# Substitutions in a minibinder against a Rhodococcus nuclear transport factor 2 family protein

Target sequence: MSIDSNLALLRYYAALDRSDAAAALGMVEPDVAFTLTLPGAVTRGRGPDDLRAYIDNRGTTERRHVPLRATRTDDVEFVYGAVTESGNVTGHFSATARVTDAGRIAAYLVVFDPEARVVESSTA

Starting binder: MSEENKKLKEFIIELFEDYVNSKKDDPKDALKVAEAMKDFYLEYLKDEEIKEFIKEFYELLKKYLQ

Here is the predicted structure of the unmutated complex.
Amino acid sequence: MSIDSNLALLRYYAALDRSDAAAALGMVEPDVAFTLTLPGAVTRGRGPDDLRAYIDNRGTTERRHVPLRATRTDDVEFVYGAVTESGNVTGHFSATARVTDAGRIAAYLVVFDPEARVVESSTA
Amino acid sequence: MSEENKKLKEFIIELFEDYVNSKKDDPKDALKVAEAMKDFYLEYLKDEEIKEFIKEFYELLKKYLQ
């Protein structure tokens, strides 16, 4: 099955990147459960209010989520990509979500590393 | 179908290794995040072959990071 560019995670990040928090929050279920891994922390929360607080705490830097690979199996979406700030890659993210029949995110995991690192292939 | 599972397994391996390699100087943090990933995947993925693979791969990562 080909990758559906209308994945819920892709729509969520597009809304975040245009600074439309209301649209982004409209893409989650009222009881959404999320796990966010940030430098030095694993944060868990529930509901759109907790997620809104996280979104607001990210600051005002021009940030974009550039998807590099995405797939879906059953009702679970996977997205891997780069994060850019003012056009420069500043890190990578890996996001996973369970998506309801209504097309909204019910469970959400993101692993984010704001340090760009080169993975050495010679150690394989 | 088996080809699709192979591609998904390879993608999942890349996701674990990308983070673990970025945190090789902090194995406790790497293990904490790998566990969160494993727990999420096992809770929400349905395919038993994929779930068994994830359990086995996580145990290998845990040994590597100790």
């Amino acid at each position: 099955m080909s990758i559906d560019s209308n994945l819920a995670l892709l729509r969520y990040y597009a809304a975040l990147d245009r600074s439309d928090a209301a649209a982004a929050l409209g893409m989650v279920e009222p009881d959404v459960a999320f796990t966010l891994t940030l430098p030095g922390a694993v944060t868990r929360g529930r509901g759109p209010d907790d997620l809104r607080a996280y979104i607001d705490n990210r600051g005002t830097t021009e940030r974009r989520h550039v998807p590099l690979r995405a797939t879906r199996t059953d009702d679970v979406e996977f997205v891997y990509g780069a994060v850019t700030e003012s056009g420069n890659v500043t890190g990578h993210f890996s996001a996973t979500a369970r998506v309801t029949d209504a097309g909204r995110i019910a469970a959400y995991l993101v692993v984010f590393d704001p340090e760009a690192r080169v993975v050495e292939s010679s150690t394989a | 179908m088996s080809e699709e599972n192979k591609k998904l397994k390879e993608f999942i391996i890349e996701l674990f290794e990308d983070y673990v390699n970025s945190k090789k100087d902090d194995p406790k943090d790497a293990l904490k995040v790998a566990e969160a990933m494993k727990d999420f995947y096992l809770e929400y993925l349905k395919d038993e072959e994929i779930k068994e693979f994830i359990k086995e791969f996580y145990e290998l990562l845990k040994k590597y990071l100790q």

All structures and outcomes described here were computed, and none was measured experimentally.

## Asn22, Ser40 and Phe45

The first design placed asparagine at binder Ser22 (helix 1), serine at Phe40 (helix 2) and phenylalanine at Leu45 (the following loop). Predicted affinity decreased sharply. Asn22 and Phe45 kept their predecessors' contacts, but Ser40 lost target Thr96, Ala107 and Tyr108, retaining only Leu109. Serine was probably too small to cover these strand residues.

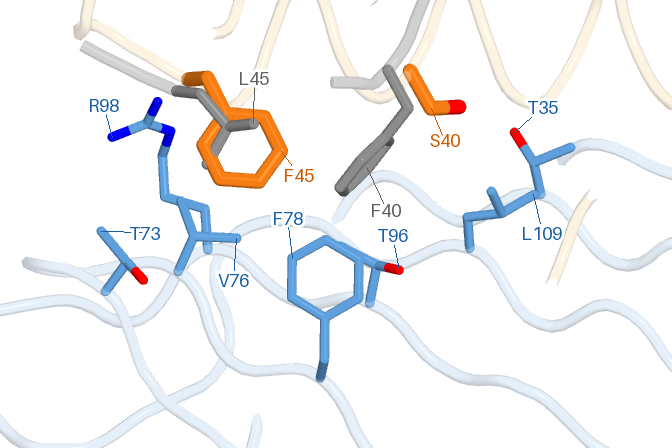
Serine and phenylalanine in place of Phe40 and Leu45 (old side chains gray, new orange), with target Phe78, Thr96 and Leu109 (blue). The close-ups each come from a single predicted structure, whose polar contacts are dashed; a bond that most other predictions lack is treated as absent in the text.

## Glu7, Phe18 and Val37

Glutamate in place of Lys7, phenylalanine in place of Asp18 and valine in place of Met37 were together predicted to be neutral, and the parent stayed. Phe18 traded a hydrogen bond to target Tyr80 for broader packing, including His92 and Val111. Val37 no longer reached target Val111, so gains and losses may have cancelled.

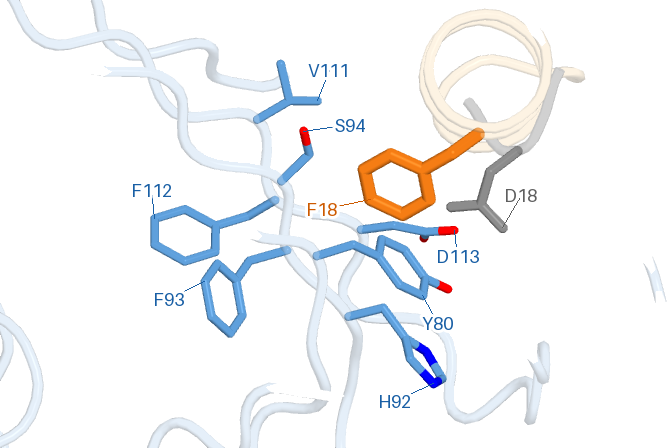
Phenylalanine in place of Asp18, with target Tyr80, His92 and Val111.

## Phe7, Ala33 and Leu46

With phenylalanine for Lys7, alanine for Val33 and leucine for Lys46, the design scored far below the parent. Its placement was too uncertain to assign contacts. In the parent, Val33 had rested against target Thr37 and Val111, and Lys46 had formed a salt bridge with target Asp75, which leucine cannot make.

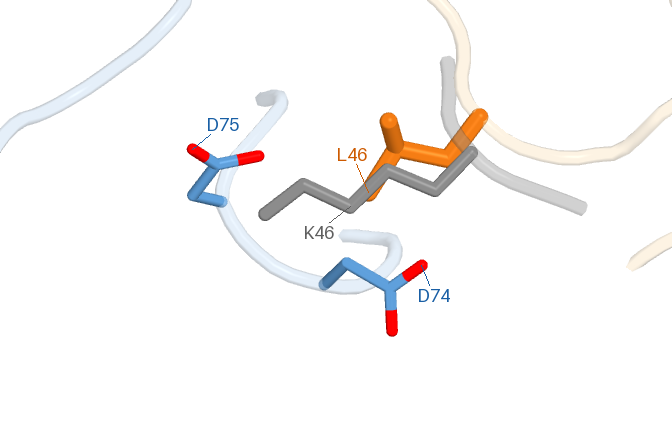
Leucine in place of Lys46, with target Asp74 and Asp75.

## Asn18, Phe23 and Leu41

Asparagine in place of Asp18, phenylalanine in place of Lys23 and leucine in place of Tyr41 were predicted to be strongly deleterious. No reliable binding mode emerged. Removing the Tyr41 ring from target Phe78 and Thr96 was one possible cause.

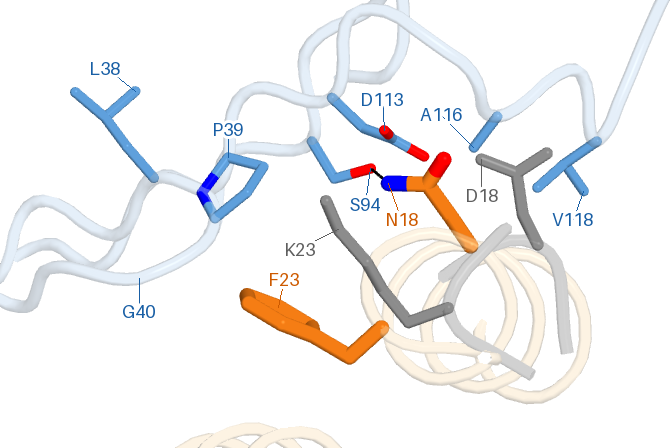
Asparagine and phenylalanine in place of Asp18 and Lys23, with target Pro39, Ser94 and Asp113.

## Trp19, Ile37 and Phe44

Tryptophan replaced Tyr19, isoleucine replaced Met37 and phenylalanine replaced Tyr44 in helix 2. The predicted effect was negative. The binder shifted, with Trp19 still against target Val111 but Ile37 off Leu109. Phe44 exchanged packing on target Arg98 for a backbone hydrogen bond.

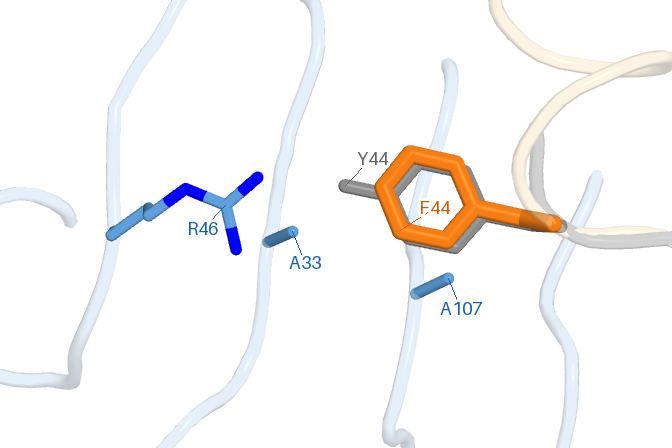
Phenylalanine in place of Tyr44, with target Ala33 and Ala107 and the old binder overlaid on the new pose.

## Val21, Asn39 and Glu44

Valine in place of Asn21, asparagine in place of Asp39 and glutamate in place of Tyr44 were predicted to be beneficial, and this design became the parent. Glu44 preserved the packing against target Arg98 and Ala107 and added a salt bridge to Arg98. That charge pairing may have helped, although it was not tested alone. Val21 only grazed target Arg117, and position 39 still made no lasting contact.

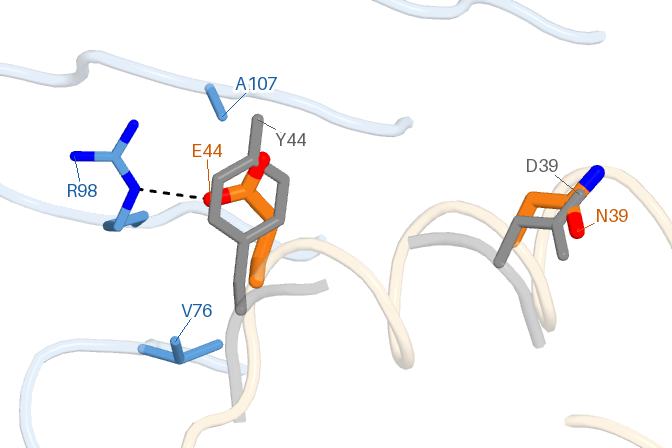
Glutamate and asparagine in place of Tyr44 and Asp39, with target Arg98 and Ala107.

## Arg14, Val22 and Ile44

Arginine for Glu14, valine for Ser22 and isoleucine for Glu44 decreased predicted affinity. The binder docked differently, losing the salt bridges from positions 14 and 44 to target Arg69 and Arg98, and the hydrogen bond from position 22 to Asp113. Arg14 paired with target Asp113 instead, perhaps because Arg69 repelled it.

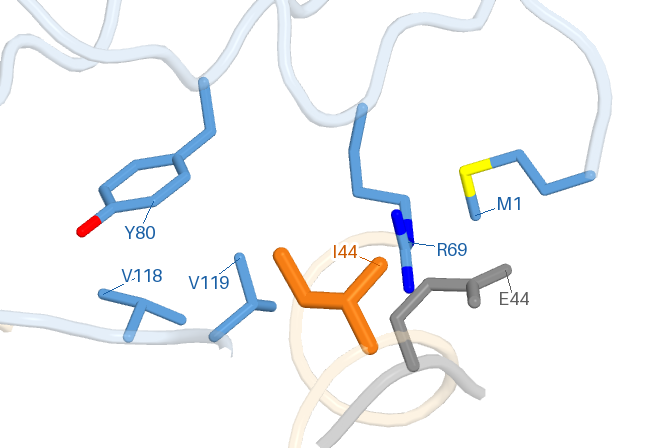
Isoleucine in place of Glu44, with target Arg69, Val118 and Val119 and the old binder overlaid on the new pose.

## Glu32, Leu40 and Met44

A design with glutamate in place of Lys32, leucine in place of Phe40 and methionine in place of Glu44 scored below the parent. In a shifted complex, Glu32 left target Val42 and Leu40 left Ala107 and Tyr108. Met44 packed widely but could not form the salt bridge to target Arg98.

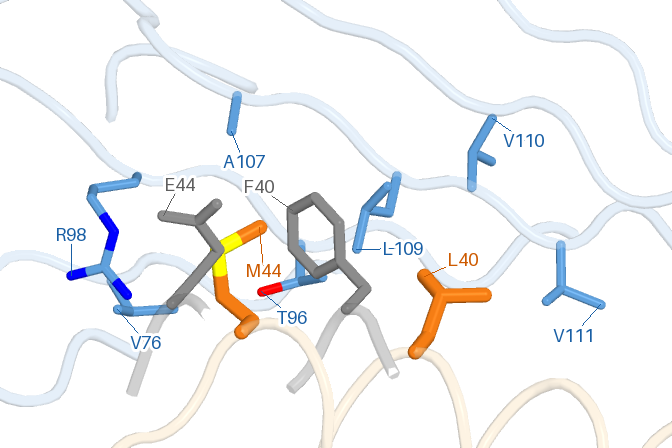
Methionine and leucine in place of Glu44 and Phe40, with target Thr96, Arg98 and Leu109.

## Gly19, Arg23 and Tyr44

Glycine replaced Tyr19 and arginine replaced Lys23, both in helix 1, while tyrosine replaced Glu44. Predicted affinity increased, and all three were carried forward. Arg23, whose side chain offers several hydrogen-bond donors, bonded to the backbone of target Phe112, whereas lysine had paired with Asp113. Gly19 gave up packing on target Val111 and Asp113, and Tyr44 lay against Arg98 and Ala107 without a salt bridge. Given these losses, the contacts did not readily explain the gain.

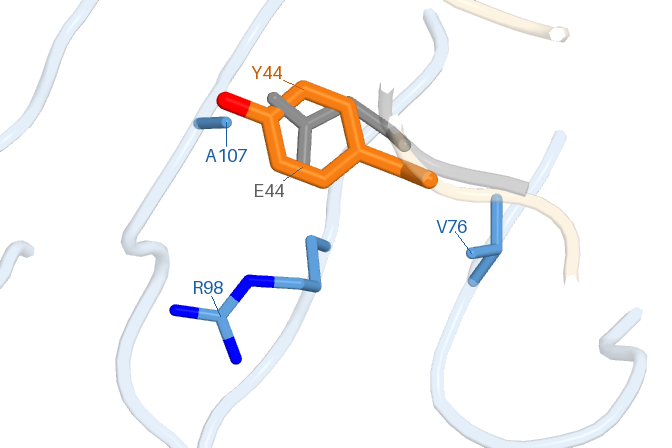
Tyrosine in place of Glu44, with target Val76, Arg98 and Ala107.

## Met40, Phe44 and Met45

Methionine in place of both Phe40 and Leu45, with phenylalanine in place of Tyr44, had a strongly negative predicted effect. Positions 44 and 45 gained neighbors, but Met40 lost target Thr96 and Ala107, and binder Ile12 separated from target Phe78. A flexible chain may have covered this surface less well than the Phe40 ring.

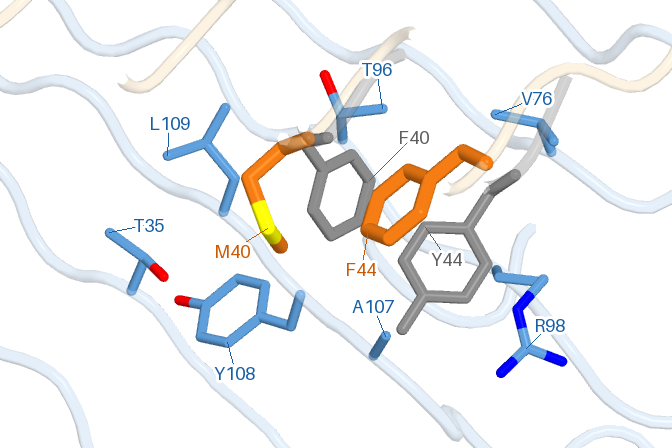
Phenylalanine and methionine in place of Tyr44 and Phe40, with target Thr96, Arg98 and Leu109.

## Tyr15, Met36 and Tyr40

Tyrosine for both Leu15 and Phe40, with methionine for Ala36, scored far below the parent. Both tyrosines formed hydrogen bonds to the target backbone, and Met36 gained target Thr37. However, Tyr40 left target Thr96 and Ala107, while binder Phe11 and Ile12 lost target Tyr80 and Phe78, respectively. The new bonds apparently did not compensate.

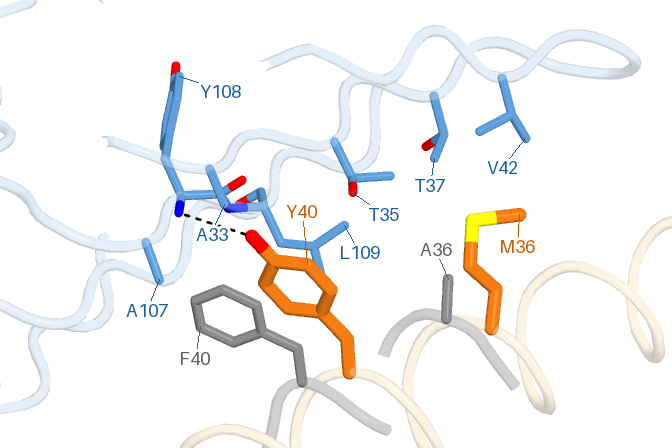
Tyrosine and methionine in place of Phe40 and Ala36, with target Thr35, Thr37 and Tyr108.

## Gln23, Ser24 and Arg46

Glutamine in place of Arg23, serine in place of the loop residue Lys24 and arginine in place of Lys46 were predicted to be deleterious. Gln23 bonded to the backbone of target Leu38 and Gly40 instead of Phe112, and Ser24 lost Ser121. Arg46 gained a salt bridge to target Asp75, possibly outweighed by the loss of hydrogen bonds from binder Asp18 and Ser22.

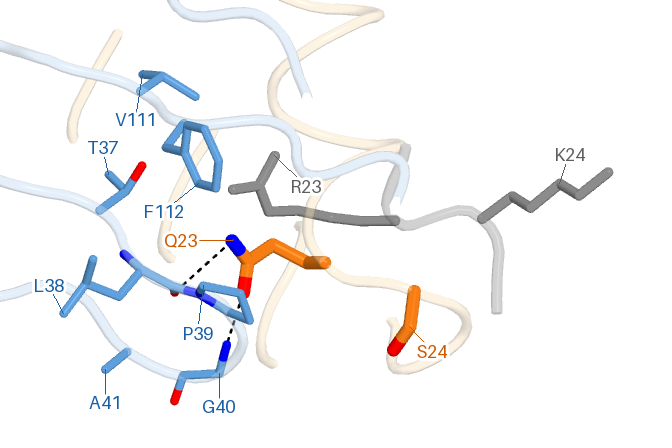
Glutamine and serine in place of Arg23 and Lys24, with target Leu38, Gly40 and Phe112.

## Phe15, Gly18 and Trp40

Predicted affinity decreased with phenylalanine for Leu15, glycine for Asp18 and tryptophan for Phe40. Both larger side chains extended their contacts, but Gly18 lost target Tyr80, and binder Ile12 and Tyr41 came off target Phe78. The added bulk may have displaced neighboring side chains.

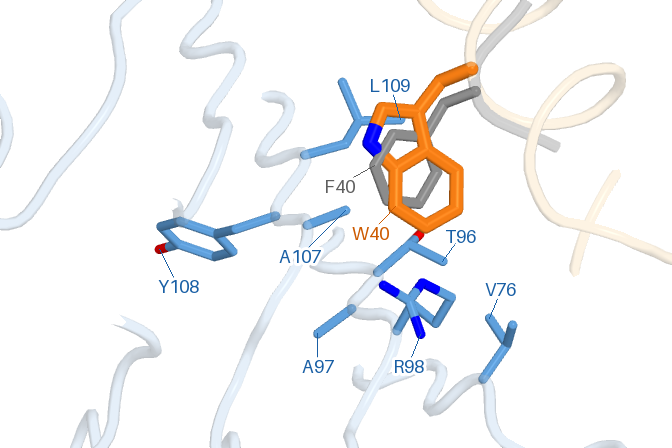
Tryptophan in place of Phe40, with target Val76, Thr96 and Leu109.

## Phe8, Leu44 and Leu46

Phenylalanine in place of Leu8, with leucine in place of both Tyr44 and Lys46, was predicted to be strongly deleterious. Phe8 added target Thr71, whereas Leu44 exchanged Ala107 for Val76. Leu46 scarcely reached target Asp74, an acidic neighbor probably better suited to lysine.

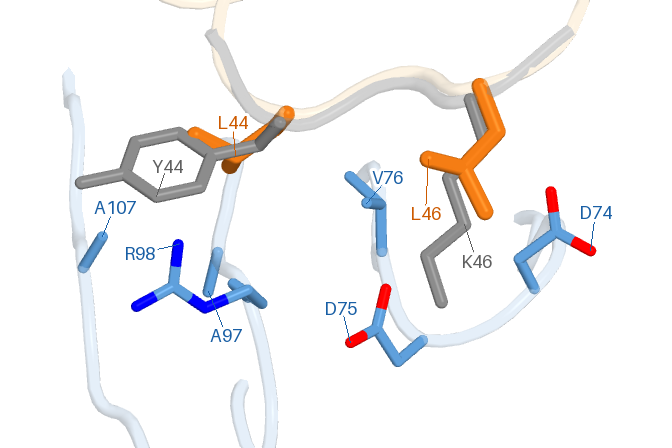
Leucine in place of Tyr44 and Lys46, with target Asp74, Arg98 and Ala107.

## Arg33, Ala41 and Arg46

Arginine replaced both Val33 and Lys46, and alanine replaced Tyr41. Predicted affinity decreased steeply. The binder shifted, Ala41 lost target Phe78 and Thr96, and Arg33 only brushed Thr37 and Val111, where valine had packed. These losses probably outweighed the salt bridge from Arg46 to target Asp75.

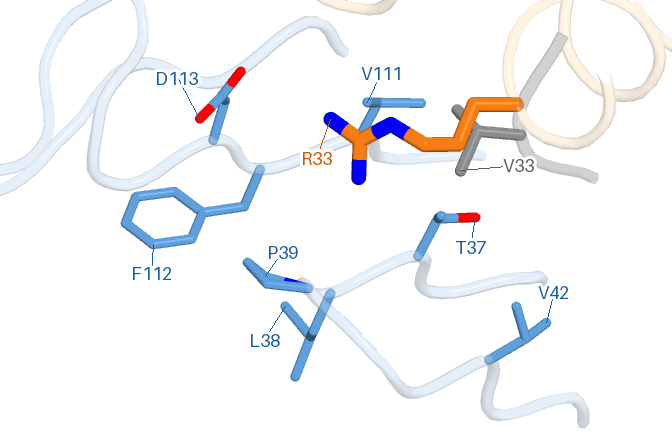
Arginine in place of Val33, with target Thr37, Val111 and Asp113.

## Asn18, Met24 and Leu44

With asparagine in place of Asp18, methionine in place of Lys24 and leucine in place of Tyr44, the design scored far below the parent. The binder moved, taking position 18 away from target Tyr80, position 24 from Ser121 and position 44 from Arg98 and Ala107. No single substitution could be blamed.

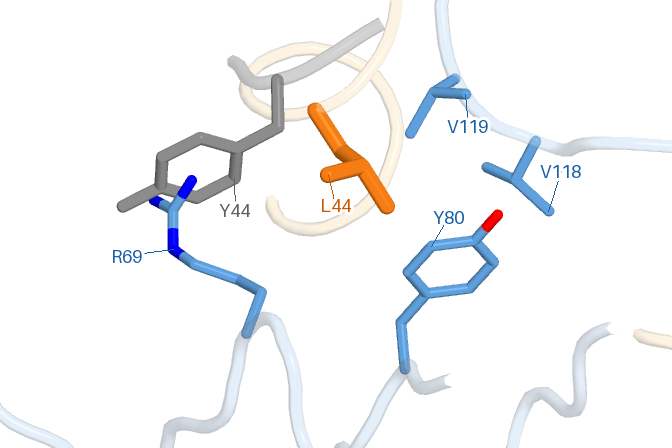
Leucine in place of Tyr44, with target Tyr80, Val118 and Val119 and the old binder overlaid on the new pose.

## Overall design and target preferences

The ninth design scored highest, with a confidently modelled interface. It differed from the start by glycine for Tyr19, valine for Asn21, arginine for Lys23 and asparagine for Asp39.

Final binder: MSEENKKLKEFIIELFEDGVVSRKDDPKDALKVAEAMKNFYLEYLKDEEIKEFIKEFYELLKKYLQ

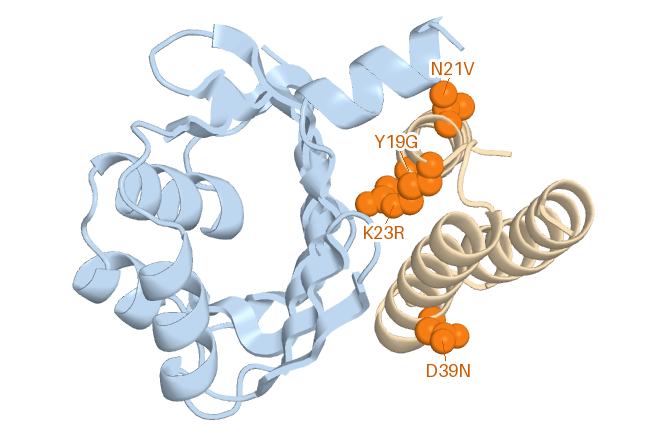
The final complex, with the target pale blue, the binder pale orange and substituted side chains as orange spheres.

Because substitutions came in threes, individual preferences remained inferences. The predictions favored nonpolar coverage of the target's strands: binder Leu8, Phe11, Ile12, Leu15, Tyr41 and Leu45 around target Phe78, and binder Val33 and Met37 against target Val111. They also favored phenylalanine at position 40, spanning target Thr96, Ala107 and Leu109. Every design that replaced Phe40 or Tyr41 scored below its parent.

Around this core, the favored designs placed binder Glu14 at target Arg69, Ser22 at Asp113, Arg23 at the Phe112 backbone and Lys46 at Asp74. Position 44 accepted tyrosine or glutamate beside target Arg98, and position 18 tolerated aspartate or phenylalanine beside target Tyr80. The predictions argued against shrinking the aromatic residues of helix 2, putting purely nonpolar side chains at 44 or 46, and gaining new contacts at the expense of packing on target Phe78.